# An antibody Fv against CEP97, mutation by mutation

Let's begin with the surface our binder covers on the centrosomal protein CEP97. It runs across short strands and their neighbouring loops, mixing acidic, polar and hydrophobic side chains, and continues onto a helix and the end of the chain.

Here is the target: MKRKKVETDVLNLSGQNLNRIQLPLNLDPTTIILDKNNISKIENLQKCLNLKQLSVAGNRLVRMNGVSNLTNLTVLNLPNNSIVSIEGLKDLTSLAWLNLSGNSIKAIENLSGSINLRHLDLSDNSVSTLTDISNLQNLRTFLLHGNIITSLRTIPPCLPHSLCIFSLAENEILDMNEVAYLSCLPNLEQLSLMNNPCVLMTASTPYPF

And here is the starting antibody Fv: VH: EVQLVESGGGLVQPGGSLRLSCAASGFTLGDFSMHWVRQAPGKGLEWVGLIYAEFDSKIYDPKFQDRATISADNSKNTAYLQMNSLRAEDTAVYYCARTEYRALAYWGQGTLVTVSS VL: DIQMTQSPSSLSASVGDRVTITCRASRDVYIFRNWYQQKPGKAPKVLIYYISKLFEGVPSRFSGSGSGTDYTLTISSLQPEDFATYYCLQSLKRPWTFGQGTKVEIK

A model of the two together, with the target as the first chain:
Amino acid sequence: MKRKKVETDVLNLSGQNLNRIQLPLNLDPTTIILDKNNISKIENLQKCLNLKQLSVAGNRLVRMNGVSNLTNLTVLNLPNNSIVSIEGLKDLTSLAWLNLSGNSIKAIENLSGSINLRHLDLSDNSVSTLTDISNLQNLRTFLLHGNIITSLRTIPPCLPHSLCIFSLAENEILDMNEVAYLSCLPNLEQLSLMNNPCVLMTASTPYPF
Amino acid sequence: EVQLVESGGGLVQPGGSLRLSCAASGFTLGDFSMHWVRQAPGKGLEWVGLIYAEFDSKIYDPKFQDRATISADNSKNTAYLQMNSLRAEDTAVYYCARTEYRALAYWGQGTLVTVSS
Amino acid sequence: DIQMTQSPSSLSASVGDRVTITCRASRDVYIFRNWYQQKPGKAPKVLIYYISKLFEGVPSRFSGSGSGTDYTLTISSLQPEDFATYYCLQSLKRPWTFGQGTKVEIK
């Protein structure tokens, strides 16, 4: 078993009440972890050209555009912020794992260059419709639970055939018959629709809208 | 019949820790979001966080994010709330709840946690 | 975070009275408004979801209404079992947030 060099590759600054990202000069880590601080802006990372993994979970981000120069990123973890749009991913062609859960995102957009993406977590946002992501042909896991999607009619043409795990739990899908639209996804192994109106309906609770 | 039973409350010293349990019956816990809500004596309701156990998706109120951990054991059909660094203001009845229609439709009876020196 | 402000904080009423409790959200939370009743020493009980829909077993004297940021719970003819504390909750966005509560007491 080969011994791994751990401390030279990882900079962990989690839980230090930081308001800004400021790094010591001449550091070139492959992993930066800034979870549970008060950071409002991704900045001061332009010199971290070997960065492969960035985590800024549980901060105060409104925008994510400061990642655009981190072209070697494979993992981007930004859950539990206040991010309003997906942006800055154009040149991140190595990105394989993206977590944007628990933000304020309304639209699935600006992912067309993320062709190596295998995992996309957009759970607990405000997404109501999908746009075309069928070109993401490596995407295996797509998490959309806790959003406000009401219809599946237009969704299957927008989804890549590589998709294996798809969660729509805790959305607002009204009609169980719309599940048939997903039958065209040949590799789907796990689908969750639990806790949607179409699963929870009783004779006494017709859908109000 | 859907039932939720909390346990693990009690008296604890400031700075201490407790793990609360929420045993579910009548449904599969992993199919739903499971929520923790607390209520200090004579005060209102306060949302603590949730887990969607099937995907290990956890969301916390920021006030608790650095010292609370929500987890689940699907084989025991049980959710857990671990609280660390407890203070006097954490004295409360702790409830677990299951949602329907994005409302907290089913509640346990609660378990009292008292933080006192 | 979305703040939920209930008014009044308490009220006194007689059996048969019409009671109205108001909840204001700091922003629009669409249909994701629900109401709870809590009696002393008991867990909360859900009354209303989706603004105005009654959960199964909830008496028809309870109703919900409203739009935008202001929503109301109305008890059309107060019964002895309705003396309790009432809470609103927004369930659009985490963290979910309750109103501070309205205690309904016998006059």

Binder residues carry the prefix VH or VL, numbered sequentially along each chain, and residues without a prefix belong to the target. Every structure and outcome here comes from computation, with nothing measured in an assay. We compare each variant with the parent sequence, meaning the best design so far.

## VH F32Q and VL Y50N

We start with VH F32Q in CDR-H1 and VL Y50N in CDR-L2, and the modelled interaction gets much weaker. In the parent, VH F32 rests against N195, while VL Y50 hydrogen-bonds to E172 and touches P208. The variant has no reliable placement on the target. Trading rings for smaller amides may remove useful packing, but we cannot say which mutation matters. We keep the starting sequence.

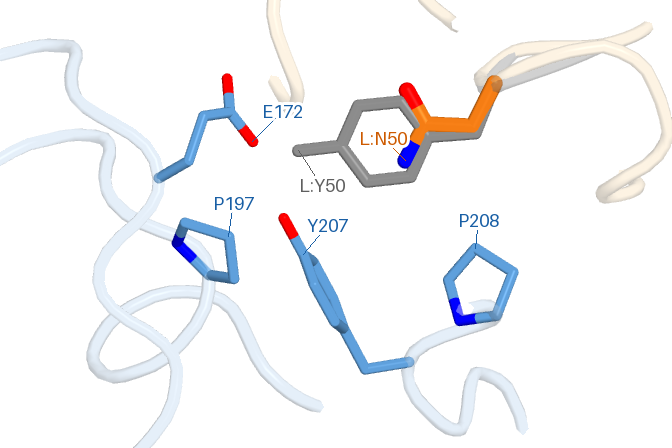
VL Y50N, overlaid on the parent's pose near E172, P197, Y207 and P208, with the old side chain gray, the new one orange and target residues blue. The close-ups each come from a single predicted structure, whose polar contacts are dashed; some don't hold up in repeat predictions, and the text doesn't count them.

## VH E100L

With VH E100L, in CDR-H3, computed binding goes down sharply. The glutamate lies against L200, so leucine looks like a reasonable chemical match. Yet no dependable complex emerges, and the old contact doesn't tell us why. The parent stays.

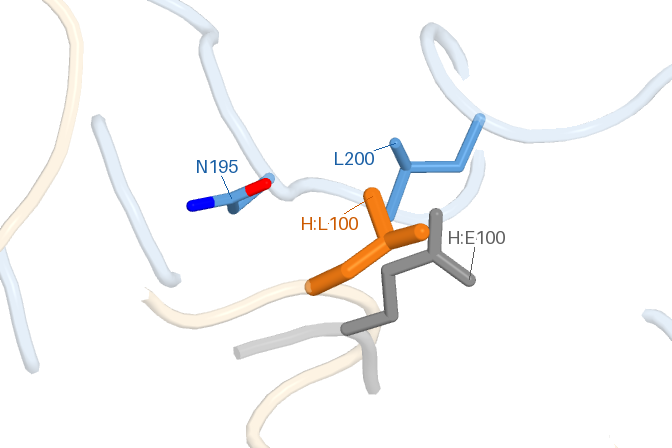
VH E100L beside target N195 and L200.

## VH S57T and VH Y101L

Pairing VH S57T in CDR-H2 with VH Y101L in CDR-H3 is predicted to strengthen binding greatly. Threonine retains serine's hydroxyl, along with its hydrogen bond and packing at H145. Leucine preserves the tyrosine's contacts with P197 and L200, reaches M201, and makes a backbone hydrogen bond to N195.

Elsewhere, VH Y52 moves from A169 to pack and hydrogen-bond with E170, and the VH Y60 backbone bonds to N80. Leucine may fit the hydrophobic helix patch more snugly, though the credit belongs to the pair. We carry both forward.

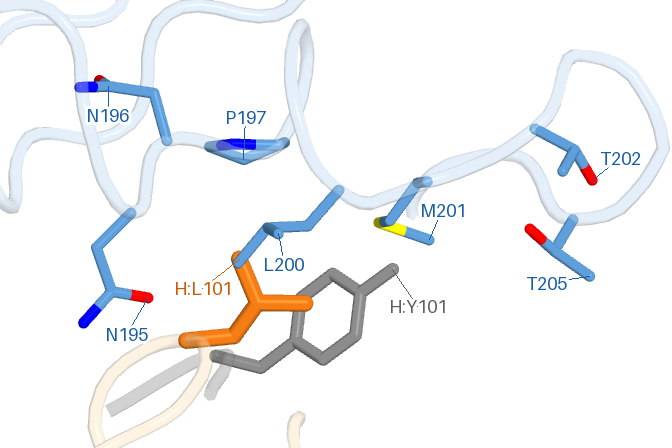
VH Y101L among target N195, P197, L200 and M201.

## VH I59F

Predicted binding is greatly reduced by VH I59F in CDR-H2. Isoleucine sits against S101 and D124, whereas the phenylalanine variant finds no convincing pose. A rigid ring may fit poorly against these loops, so we retain isoleucine.

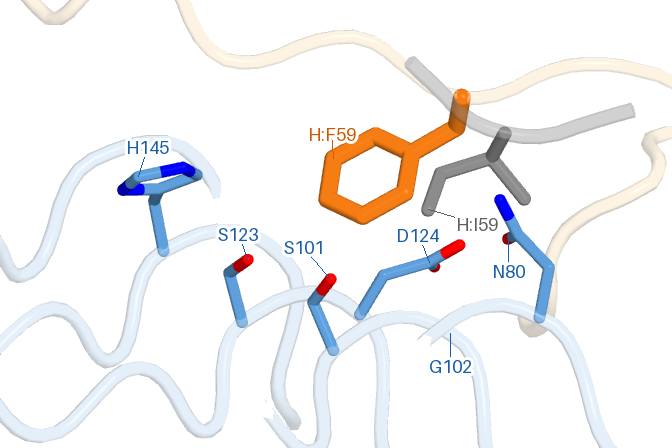
VH I59F near target N80, S101, G102 and D124.

## VH T99H

For VH T99H, in CDR-H3, predicted binding is essentially unchanged. Threonine hydrogen-bonds to N195 through its side chain, while histidine does so through its backbone and leans on E170.

The VH S33 backbone gains a bond to E170, VH Y52 shifts from E170 to A169, and VH F55 reaches Q190, but VH D31 leaves M194. Gains and losses seem to cancel, and we stay with the parent.

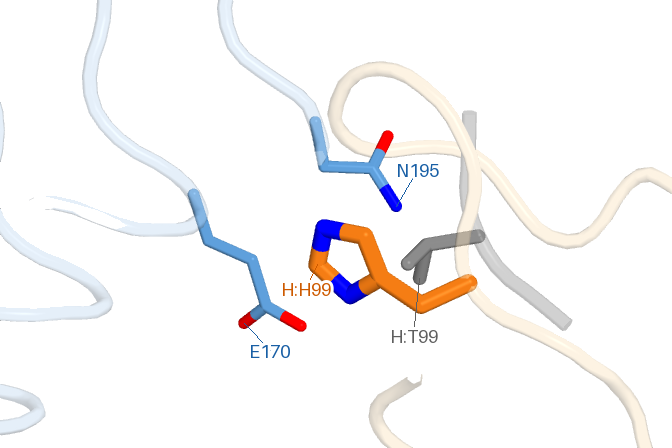
VH T99H with target E170 and N195.

## VH S33D and VH I59S

Now take VH S33D in CDR-H1 together with VH I59S: computed binding falls steeply. VH S33 normally hydrogen-bonds to E170, and VH I59 covers S101 and D124. The variant cannot be placed with confidence. Aspartate could repel E170, and the small serine could give up isoleucine's packing, so either may contribute. Neither is kept.

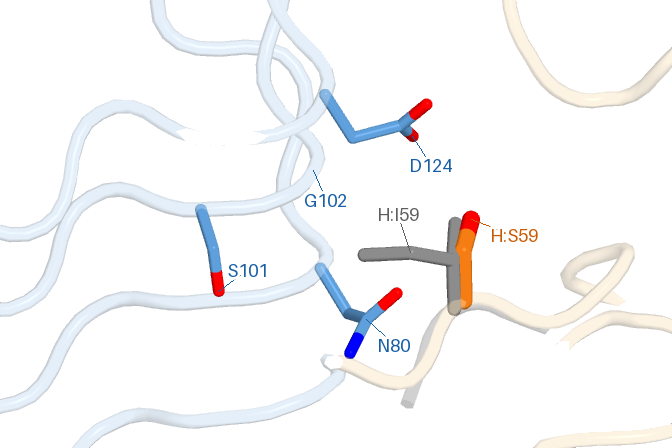
VH I59S, overlaid on the parent's pose near target N80, S101, G102 and D124.

## VH Y52E and VL K53E

The modelled interaction becomes far weaker with VH Y52E in CDR-H2 and VL K53E in CDR-L2. The tyrosine lies against H145 and E170 and hydrogen-bonds to the latter, while the lysine only grazes M201 and P208. With no trustworthy new pose, we can only suspect the lost ring and the added negative charge near an acidic surface. We discard the pair.

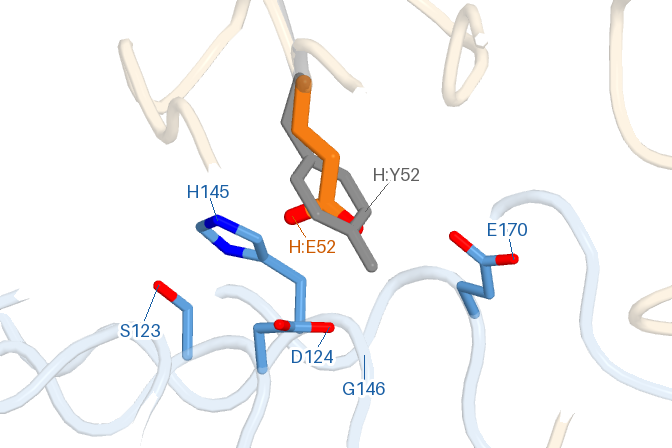
VH Y52E, overlaid on the parent's pose near target D124, H145 and E170.

## VH F32Y and VH F55L

Combining VH F32Y with VH F55L, in CDR-H2, is predicted to weaken binding severely. In the parent, VH F32 meets N195 and VH F55 spreads over L143, H145 and S167. Both mutations look conservative, yet the variant's position is uncertain. Leucine may cover too little of the strands, or the extra hydroxyl may be hard to accommodate. Both phenylalanines stay.

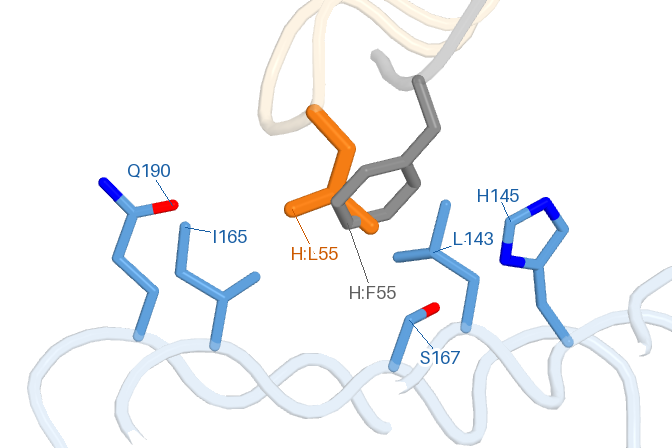
VH F55L over target L143, H145, I165, S167 and Q190.

## VH I59H

With VH I59H, predicted binding is reduced by a wide margin. Where isoleucine contacts S101 and D124, histidine contacts G102 and D124 and hydrogen-bonds to N80. Meanwhile, the VH Y60 backbone loses its own bond to N80. That exchange hardly explains so large a drop, although phenylalanine and histidine together suggest that rings suit this site poorly. The parent stands.

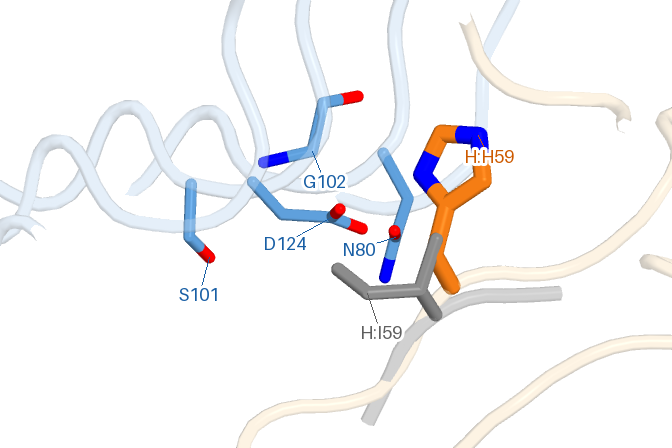
VH I59H with target N80, S101, G102 and D124.

## VH E100L and VL F55R

When VH E100L is joined by VL F55R in CDR-L2, the modelled interaction gets stronger. The parent's glutamate now only brushes N195 and L200, and VL F55 has no consistent target contact. In the variant, leucine settles against L200 and F209, and arginine also lies against F209, whose ring could suit its long, flat-ended side chain.

Remember that VH E100L alone fared badly in the starting sequence. Its value seems to depend on context, perhaps the arginine or the earlier VH mutations. Both mutations enter the parent sequence.

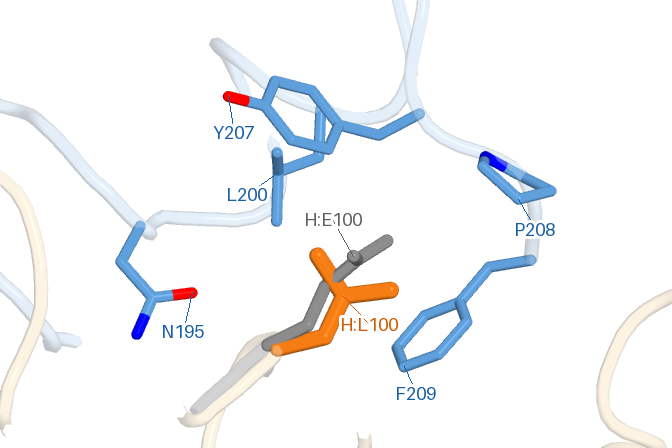
VH E100L near target N195, L200 and F209.

## VH F32T and VH I59H

Computed binding goes down with VH F32T plus VH I59H. Threonine only skims E170 and N195, where phenylalanine sat against N195. Histidine keeps the parent's contacts with G102 and D124, adds S101, and hydrogen-bonds to N80 and D124.

Nearby, VH T99 switches to a backbone bond with N195, the VH S33 backbone bonds to E170, and VH L101 trades N196 for M201. The new hydrogen bonds apparently don't compensate for lost packing or an awkward ring. We keep neither mutation.

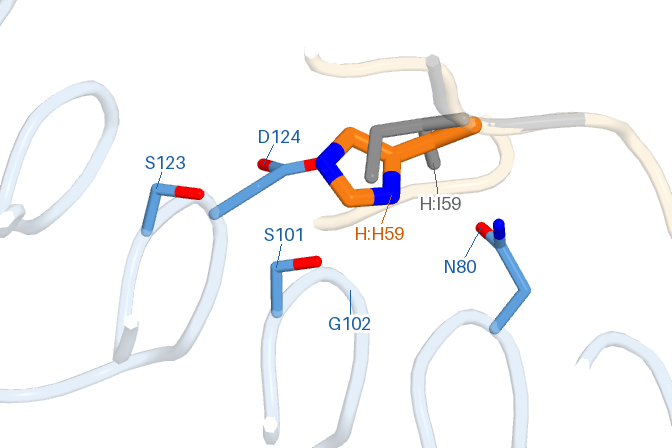
VH I59H among target N80, S101, G102, S123 and D124.

## VH T99R

Predicted binding is improved by VH T99R. Threonine's side-chain bond to N195 gives way to a backbone bond, and arginine lies along E170 and forms a salt bridge with it. VH F32 gains M194, VH Y52 gains A169, and the VH S33 backbone bonds to E170, while VH R102 loses its bond to the G146 backbone.

Histidine also reached E170, with no salt bridge and no predicted gain, so charge pairing is a plausible reason for the difference. This becomes the parent sequence.

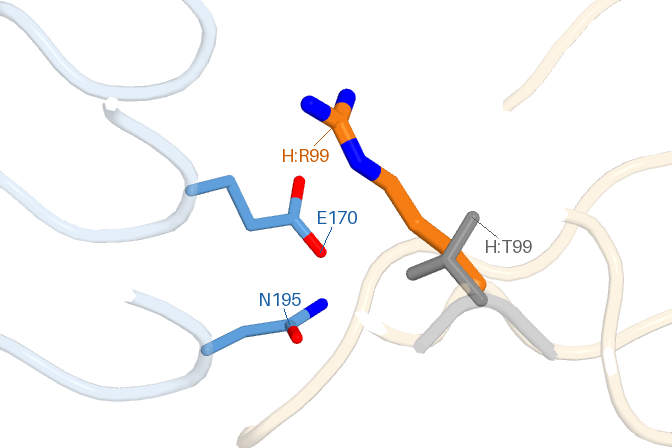
VH T99R with target E170 and N195.

## VH S33H and VH R99K

Introducing VH S33H and VH R99K makes the modelled interaction much weaker. In the parent, both residues hold E170, serine through side-chain and backbone hydrogen bonds and arginine through its salt bridge. The variant yields no credible pose. Histidine may crowd the site, or lysine may keep the charge without arginine's geometry. We leave the parent as it is.

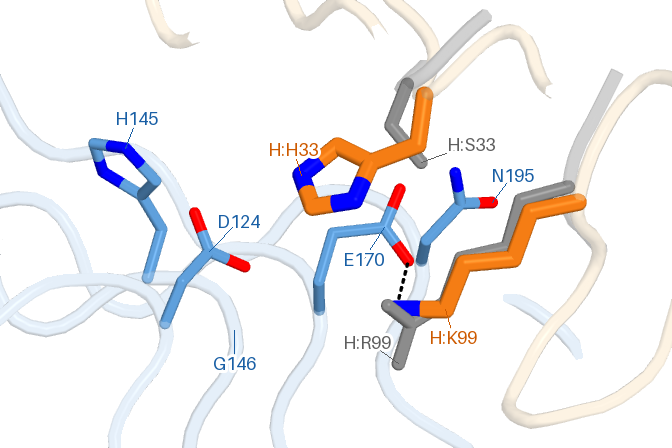
VH S33H and VH R99K near target H145, E170 and N195.

## VH L101Y and VL Y49R

VH L101Y, together with VL Y49R in the framework, is predicted to weaken binding greatly. The restored tyrosine keeps the backbone bond to N195 and the contacts with P197 and L200, but loses N196. VL Y49 rests on F209, whereas arginine there makes no lasting target contact. VH R99 does gain a bond to the E170 backbone. Poorer packing around the helix and F209 is a likely cause, though we cannot separate the mutations. Neither is carried forward.

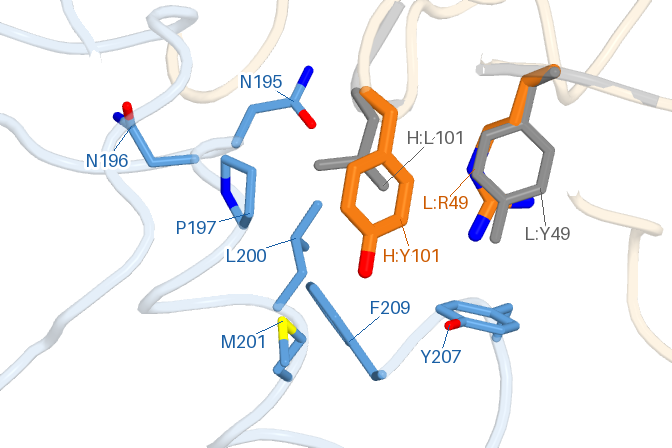
VH L101Y and VL Y49R near target N196, P197, L200 and F209.

## What this target wants from a binder

The best design carries VH S57T, VH T99R, VH E100L, VH Y101L and VL F55R. Its interface is confidently modelled, and its predicted binding is far stronger than at the start.

Here is its sequence: VH: EVQLVESGGGLVQPGGSLRLSCAASGFTLGDFSMHWVRQAPGKGLEWVGLIYAEFDTKIYDPKFQDRATISADNSKNTAYLQMNSLRAEDTAVYYCARRLLRALAYWGQGTLVTVSS VL: DIQMTQSPSSLSASVGDRVTITCRASRDVYIFRNWYQQKPGKAPKVLIYYISKLREGVPSRFSGSGSGTDYTLTISSLQPEDFATYYCLQSLKRPWTFGQGTKVEIK

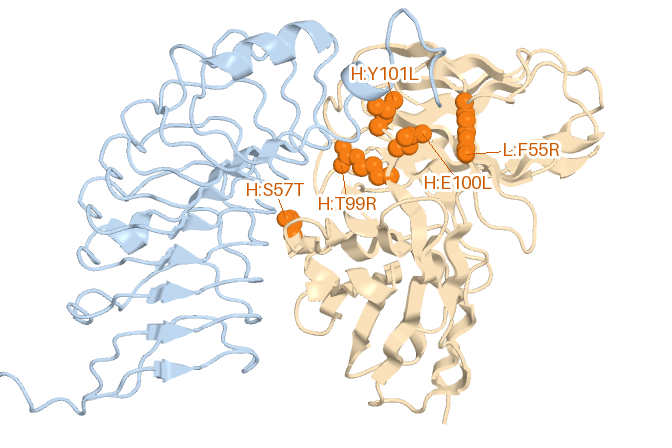
The final complex, with the target pale blue, the binder pale orange and the mutated side chains as orange spheres.

At the acidic centre, the predictions favor surrounding E170 with a small hydrogen-bonding VH S33, an aromatic VH Y52 and a positive VH R99. Neighbouring E172 takes a salt bridge from VH R102 and a hydrogen bond from VL Y50.

Around the helix and F209, they favor hydrophobic packing from VH L100 and VH L101, accompanied by VL Y49 and VL R55. Elsewhere, the best design keeps VH F32 against M194 and N195, VH F55 across the strands, a hydroxyl from VH T57 at H145, and the branched VH I59 against the loops. Most of these preferences rest on paired mutations or on contacts alone.

The predictions argue most directly against a ring in place of VH I59, and more tentatively against acids near E170 or giving up the aromatic contacts. They also caution against judging a mutation outside its context, or by its new hydrogen bonds alone.